A histidine on a short helix sits in the middle of the surface we are looking at, with a pair of arginines on a neighbouring helix. The target is a GIY-YIG domain-containing protein from Terriglobia, possibly just one domain of it, and our binder is a nanobody of 120 residues. All the structures and binding effects you will meet here are computed, and none has been measured.

Here is the target: MPFEQITPRPFTAEGVHTYAPSVGGVYGISNAREWIYIGHTDNIRRALLDHFQDAGSDLMRKKPQGFVYEVCDELRCLSRQNRLVLEYEPACNRRSHGDR

And here is the starting nanobody: QVQLQESGGGLVQPGGSLRLSCAASGSPIGILVVGWYRQDPGKGRELVALIETDGDTWYAGSVKGRFTISRDNAKNTVYLEMSSLKPEDTAVYYCNAIEDGEGEERPSFWGQGTQVTVSS

Predicted starting complex, target first:
Amino acid sequence: MPFEQITPRPFTAEGVHTYAPSVGGVYGISNAREWIYIGHTDNIRRALLDHFQDAGSDLMRKKPQGFVYEVCDELRCLSRQNRLVLEYEPACNRRSHGDR
Amino acid sequence: QVQLQESGGGLVQPGGSLRLSCAASGSPIGILVVGWYRQDPGKGRELVALIETDGDTWYAGSVKGRFTISRDNAKNTVYLEMSSLKPEDTAVYYCNAIEDGEGEERPSFWGQGTQVTVSS
């Protein structure tokens, strides 16, 4: 069950400013080889921009290149994100236990 | 329809301060998402600061703590207050404004740029 957006946007702060909306939804981050991370948020633009503040993260070490998103309300976002994670098994969503 | 005019650039010594202005016409600035970009010759534009319509802000790591973006709706203007300036902040600074909303067909507008030069 793929993302509705068919054209990935550049995963850069500039691309996020240009294309990502400041509303709730789900988003996916990818490189040329795989889906890296799928999340849900009450603010897609802010969530995507925040990833650039954590340059040492596992996500950023995968050298992300593109992003997609879908706008949805809070209840749909959680369900939608869960289904997308099951579908794509993104590399960085497997951290489901508390790690310290 | 929306036109942006930057001002406030100039020559400043390292450690100095400048305030850039981005004055808008054709639309209220408060309904626009405004970003400050900078560009070195021969390079792409880097987003350095962003202010949302609700006033939330974001800063690139290279300027966080030194630059402050703000908005004055009465003057229809967004500011970038730059302090502790370094030679690497030398660039042409542009403002960009995008109508807030969902979807991919939001108009975006650029100013003509203002030069900031930091040298001793």

Numbering simply runs along each chain, with no antibody scheme. That histidine is the target's His17, and the nanobody surrounds it with Tyr37, Leu47, Leu50, Asn96 and Ile98. The target's arginines, Arg45 and Arg46, face acidic side chains from the CDR2 and CDR3 loops. A script chooses the swaps, always applying them to the best design so far.

We begin with Trp58 to Phe in CDR2, and Asp100 to Glu and Gly103 to Ser in CDR3. The tryptophan rests against the target's Ala13 and Leu49, the aspartate forms a salt bridge with its Arg45, and the glycine grazes its Tyr19 and Tyr69. Predicted affinity decreases sharply. The variant cannot be placed reliably, so we have no new contacts to read. A smaller ring may cover the hydrophobic patch less well, but any of these swaps could be responsible.

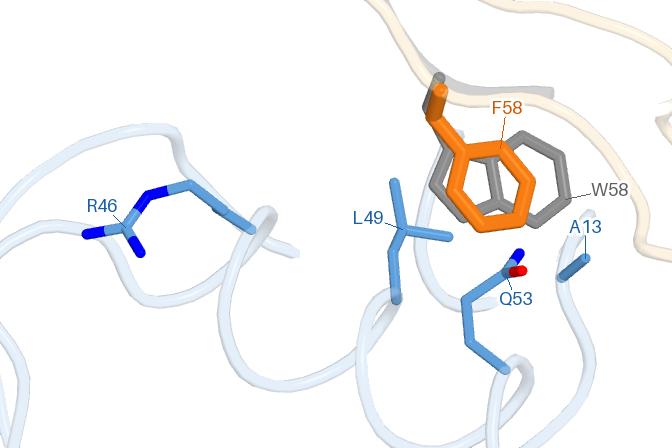
Trp58 to Phe near the target's Ala13, Arg46, Leu49 and Gln53, with the old side chain gray, the new one orange and target residues blue. Dashes in these pictures mark polar contacts in a single prediction; the text goes by what most predictions agree on, which may be fewer bonds.

Now take Gly35 to Asp, in CDR1, where the glycine just brushes the target's His17. This variant underperforms badly in silico, and no trustworthy complex emerges. Glycine has no side chain, so my inference is that an aspartate crowds the histidine's surroundings or buries a charge there.

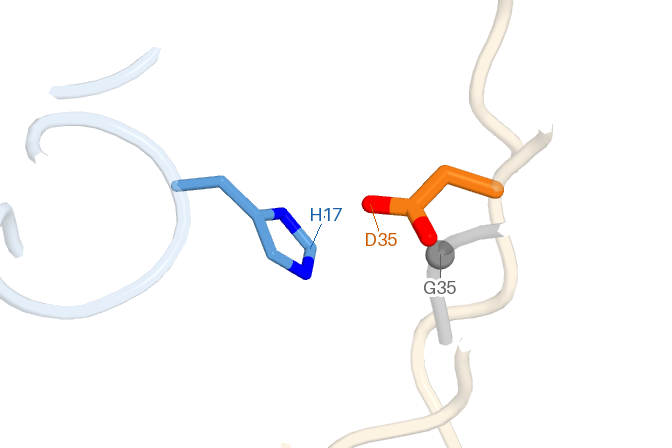
Gly35 to Asp beside the target's His17.

Next come Glu52 to Leu in CDR2, with Glu102 to Trp and Glu104 to Val in CDR3. Glu52 and Glu104 form salt bridges with the target's Arg45 and Arg9 respectively, while Glu102 leans on its Val23. We see a large decrease in predicted affinity, and the binding mode is again uncertain. Replacing acids with hydrophobic groups probably leaves those arginines without partners.

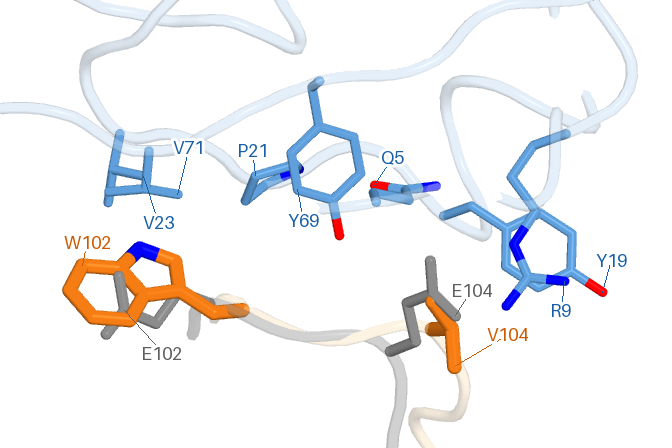
Glu102 to Trp and Glu104 to Val, with the target's Arg9, Tyr19, Val23 and nearby residues.

Consider Ile98 to Asn, in CDR3. The isoleucine lies against the target's His17 and Thr18. Predicted affinity increases, and this becomes the best design so far. The asparagine hydrogen-bonds to His17, which suggests that a polar partner suits this side of the histidine better than a purely hydrophobic one.

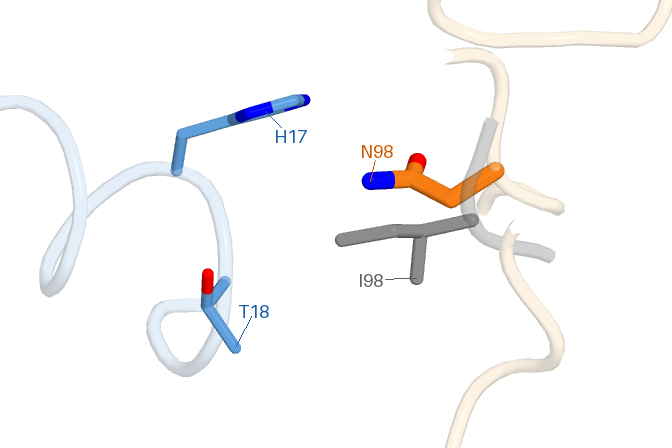
Ile98 to Asn beside the target's His17 and Thr18.

Staying in CDR3, we try Asp100 to Tyr, Gly101 to Tyr and Glu102 to Gln. These positions supply, in order, a salt bridge to the target's Arg45, light contact with its Pro21 and Ser22, and packing against its Val23. The variant underperforms in silico. Tyr100 only skims Arg45, and the other new residues find no lasting partner. The nanobody also shifts, with its Val33 gaining contact with the target's His17 and its Leu47 leaving the target's Glu14. The lost charge pairing is a plausible contributor.

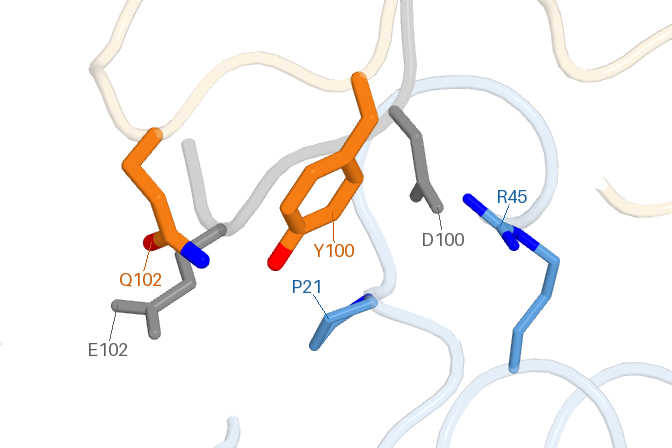
Asp100 to Tyr and Glu102 to Gln near the target's Pro21 and Arg45, with the old binder laid onto the new pose.

What about Trp58 to Asn together with Asp100 to Trp? In the current model, Trp58 covers the target's Ala13 and Leu49 and hydrogen-bonds to the Leu49 backbone, while Asp100 pairs with its Arg45. Predicted affinity decreases steeply, leaving no dependable structure. The variant gives up both a broad hydrophobic surface and a charge, and we cannot separate their costs.

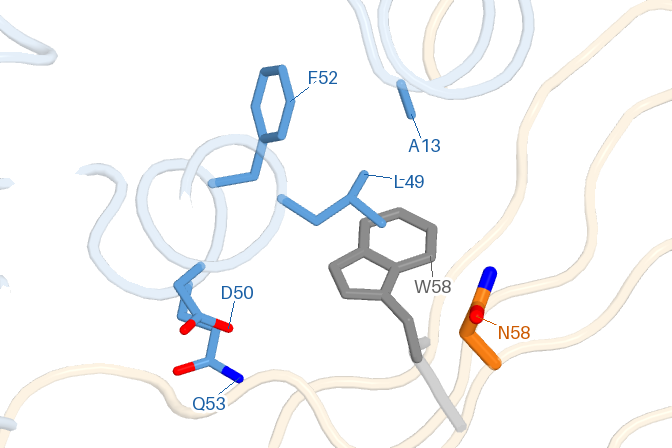
Trp58 to Asn near the target's Ala13, Leu49, Asp50, Phe52 and Gln53.

Our next pair is Glu52 to Asp and Asp100 to Tyr. Both original residues form salt bridges with the target's Arg45. Here predicted affinity decreases. Asp52 keeps its bridge and hydrogen-bonds to the target's Ser22, while Tyr100 settles against its Pro21. The nanobody shifts again, and its Leu47 loses the target's Glu14 and His17. Both shifted variants carry Tyr100, which makes that swap a suspect, although it is never tested alone.

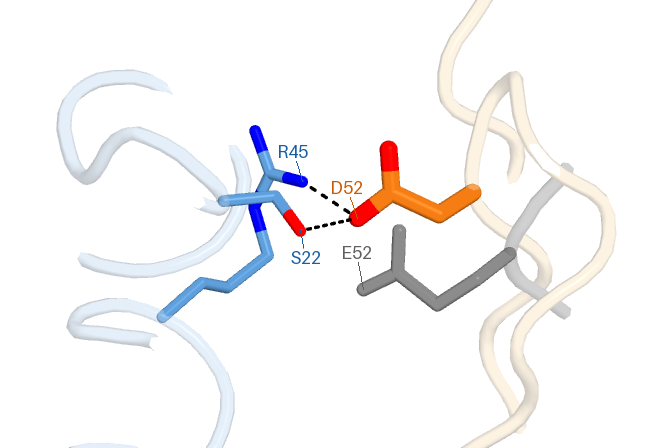
Glu52 to Asp with the target's Ser22 and Arg45.

Now we combine Gly55 to Asp in CDR2, Asn98 to Gln and Glu102 to Arg. Gly55 has no regular contact, Asn98 hydrogen-bonds to the target's His17, and Glu102 sits against its Val23. This combination outperforms the best design so far in silico, and all three swaps carry forward. Gln98 bonds to the His17 backbone, Arg102 lightly meets the target's Pro21, Val23 and Val71, and Asp55 stays out of contact. The nanobody's Arg106 moves its hydrogen bond from the backbone of the target's His17 to that of Ala20. CDR3 may be seated better, but no single swap earns the credit.

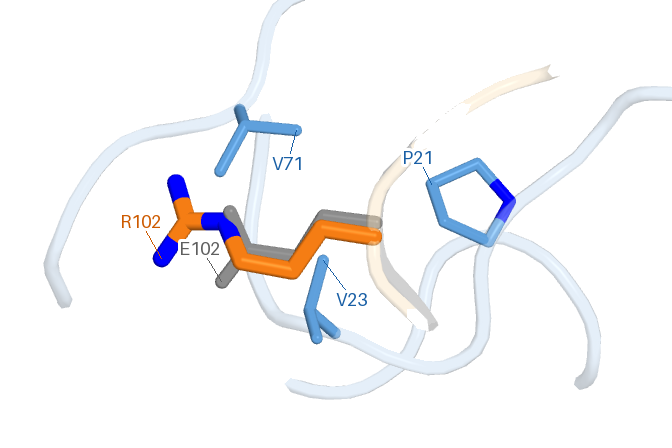
Glu102 to Arg near the target's Pro21, Val23 and Val71.

Take Glu52 to Thr on its own, at the salt bridge with the target's Arg45. The decrease in predicted affinity is large, and the complex can no longer be modelled with confidence. Threonine is short and neutral. Since the leucine variant also lost its placement while the aspartate variant kept a bridge, negative charge appears to matter here.

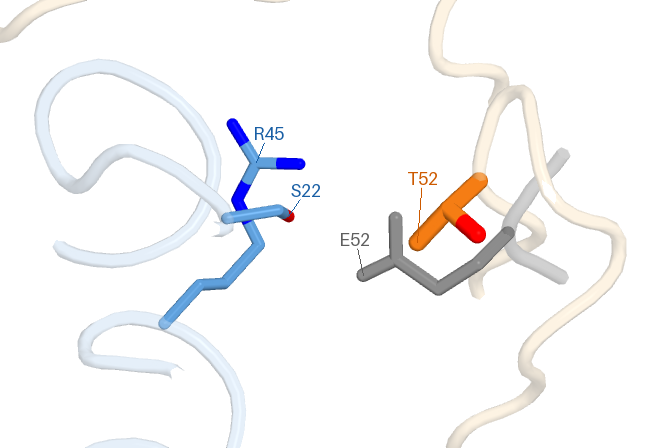
Glu52 to Thr near the target's Ser22 and Arg45.

Then comes Trp58 to Arg, replacing the ring that covers the target's Ala13 and Leu49 and bonds to the Leu49 backbone. In silico it underperforms by a wide margin, with no credible placement. Arginine can donate hydrogen bonds, but it probably cannot replace the broad hydrophobic face, and it brings positive charge near the target's arginines.

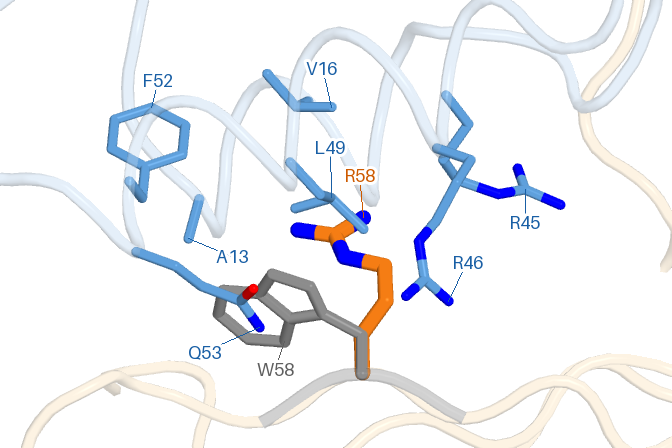
Trp58 to Arg near the target's Ala13, Arg45, Arg46 and Leu49, with the variant laid onto the earlier design's pose.

We turn to Ile31 to Asp in CDR1 and Asp56 to His in CDR2. Ile31 makes no persistent contact, and Asp56 forms a salt bridge with the target's Arg46. Predicted affinity increases, so we keep both. His56 lies against Arg46, and the nanobody's Asp54 takes over the salt bridge. Asp31 has no direct partner, though extra negative charge might help from a distance.

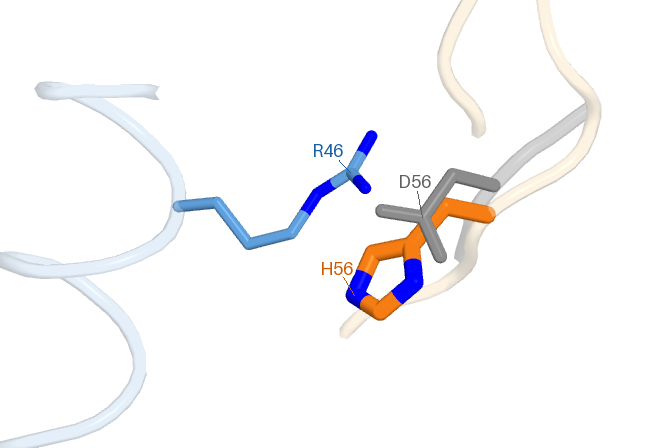
Asp56 to His beside the target's Arg46.

Back in CDR3, we try Glu105 to Asp and Arg106 to Met. Glu105 has no regular partner. Arg106 bonds to the backbone of the target's Ala20 and rests on its Pro21, but also sits near the like charge of its Arg45. The variant underperforms in silico. Neither new residue holds on to the target, so the arginine's contacts may be worth more than any repulsion costs.

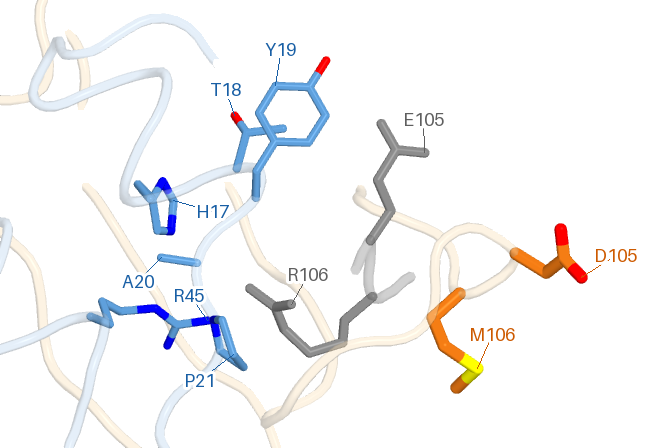
Arg106 to Met and Glu105 to Asp near the target's His17 through Pro21 and Arg45.

Next are Val33 to Ile in CDR1, Asp54 to Glu and Gly103 to Phe. Val33 grazes the target's His17 and Arg45, Asp54 pairs with its Arg46, and Gly103 brushes its Pro21. Predicted affinity decreases greatly. Ile33 keeps the same faint contacts, Glu54 and Phe103 have no stable partners, and the nanobody's Glu52 loses its bridge to Arg45. Weaker pairing with both arginines is a likely explanation.

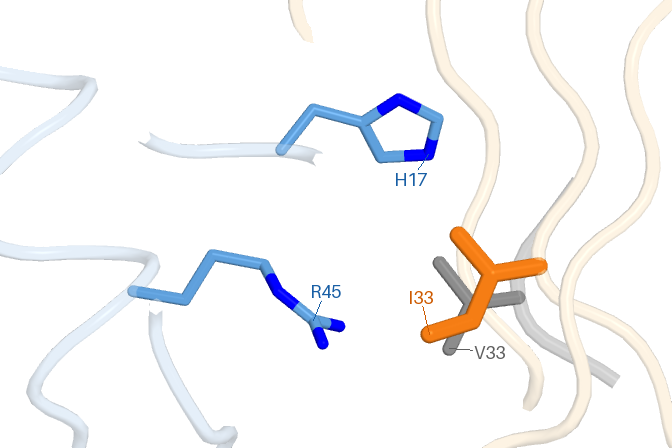
Val33 to Ile near the target's His17 and Arg45.

Now His56 to Asp restores the original residue where histidine lies against the target's Arg46. Predicted affinity is essentially unchanged, and we stay with histidine. Asp56 only skims Arg46, the nanobody's Asp54 loses its bridge, and its Glu104 gains contact with the target's Tyr19. So histidine is not essential, and Asp31 may have contributed to the earlier gain in a way the contacts do not explain.

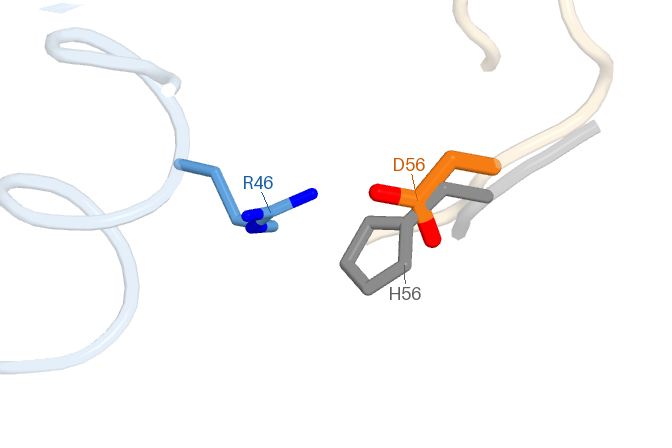
His56 to Asp beside the target's Arg46.

Consider Val33 to Pro, His56 to Ile and Gly101 to Leu. Val33 lightly meets the target's His17 and Arg45, His56 rests on its Arg46, and Gly101 skims its Pro21 through Val23. This variant underperforms severely in silico. Pro33 still grazes Arg45, Ile56 still lies against Arg46, and Leu101 loses touch. These modest contact changes hardly explain the result, though adding proline and removing glycine could strain the backbone.

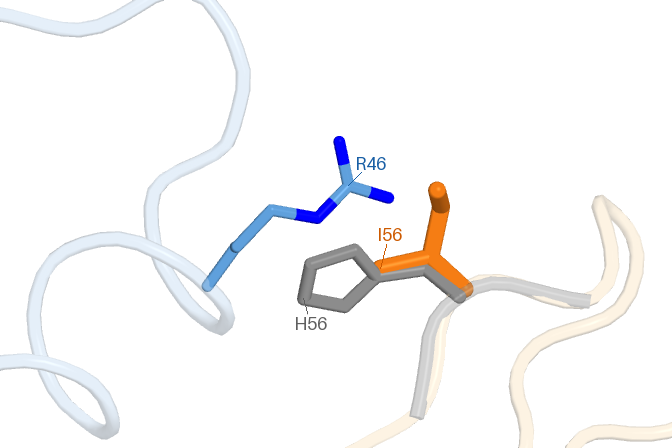
His56 to Ile beside the target's Arg46.

With His56 to Tyr, we exchange one ring against the target's Arg46 for another. Predicted affinity decreases. Yet the tyrosine keeps that packing and adds a hydrogen bond to the target's Asp50. The contacts offer no explanation, which reminds us that an added bond need not mean a better design.

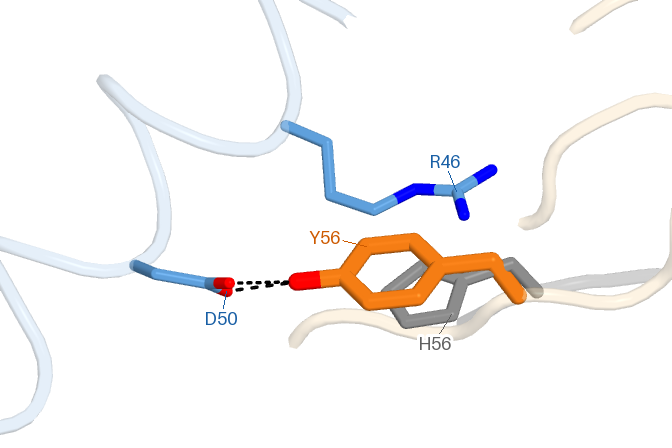
His56 to Tyr with the target's Arg46 and Asp50.

Still in CDR2, take Asp54 to Glu, Trp58 to Tyr and Tyr59 to Met. Asp54 pairs with the target's Arg46, Trp58 covers its Ala13 and Leu49, and the Tyr59 backbone bonds to its Gln53. There is a large decrease in predicted affinity. Glu54 keeps the bridge, and Tyr58 keeps the packing and reaches Gln53, but lacks tryptophan's bond to the Leu49 backbone. Met59 only grazes Gln53, and the nanobody's Lys64 loses its bond to that residue too. This edge of the interface seems to depend on its hydrogen bonds.

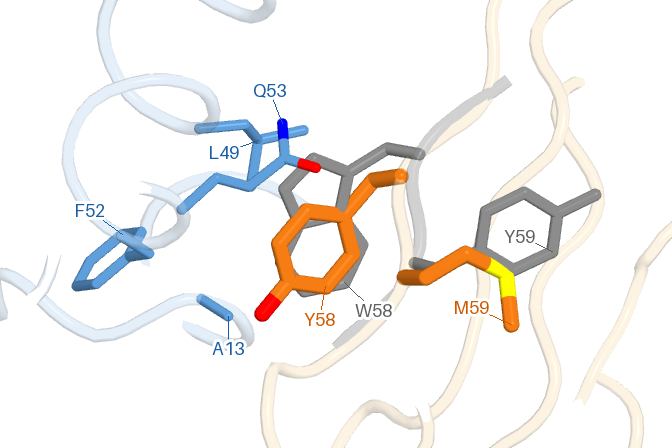
Trp58 to Tyr and Tyr59 to Met near the target's Ala13, Leu49, Phe52 and Gln53.

We also try Gly101 to Met and Glu105 to Val. The glycine skims the target's Pro21 through Val23, and the glutamate has no regular partner. The pair underperforms in silico. Neither new side chain engages the target, and the nanobody's Glu52 loses its bridge to the target's Arg45. A change in loop shape or charge may be reaching across the interface.

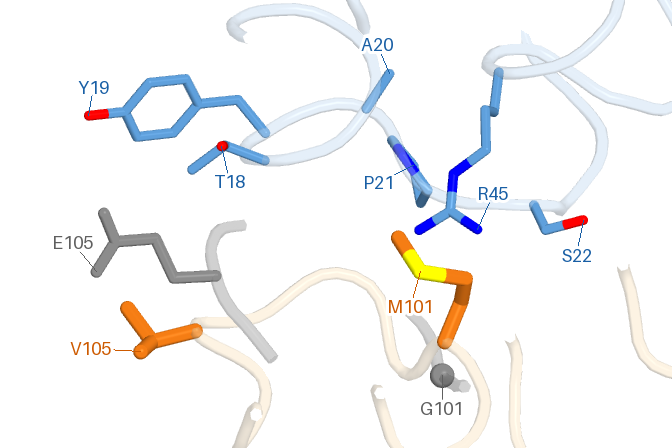
Gly101 to Met and Glu105 to Val near the target's Thr18 through Ser22 and Arg45.

The overall best design carries Asp31, Asp55, His56, Gln98 and Arg102. It far outperforms the starting nanobody in silico, although confidence in its modelled interface is only moderate.

Here is its sequence: QVQLQESGGGLVQPGGSLRLSCAASGSPIGDLVVGWYRQDPGKGRELVALIETDDHTWYAGSVKGRFTISRDNAKNTVYLEMSSLKPEDTAVYYCNAQEDGRGEERPSFWGQGTQVTVSS

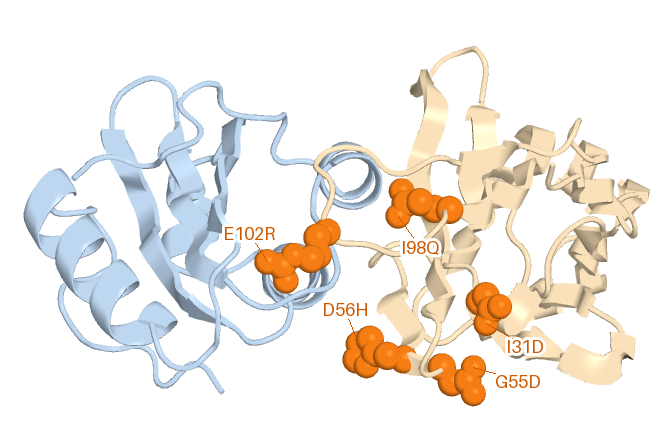
The whole final complex, with the target pale blue, the binder pale orange and side chains that differ from the start as orange spheres.

So what do the predictions favor? Around the target's His17, they favor an amide side chain at binder position 98 and glycine over aspartate at 35, within the untested cradle of Tyr37, Leu47, Leu50 and Asn96. For the target's arginines, they favor acids: Glu52 and Asp100 at Arg45, Asp54 at Arg46, and Glu104 at Arg9. Of these, Glu52 has the most direct evidence. Over the target's Ala13 and Leu49, they favor Trp58, which offers both a large ring and a hydrogen bond, with the binder's Tyr59 and Lys64 holding the target's Gln53 alongside.

Binder position 56 accepts histidine or aspartate, but does less well with tyrosine. Arg106 seems worth keeping against the target's Ala20 and Pro21, as do the glycines at binder positions 101 and 103, though those were changed only in combinations. Above all, the predictions argue against replacing the tryptophan, neutralizing the acids that face the arginines, or adding bulky hydrophobic side chains to CDR3.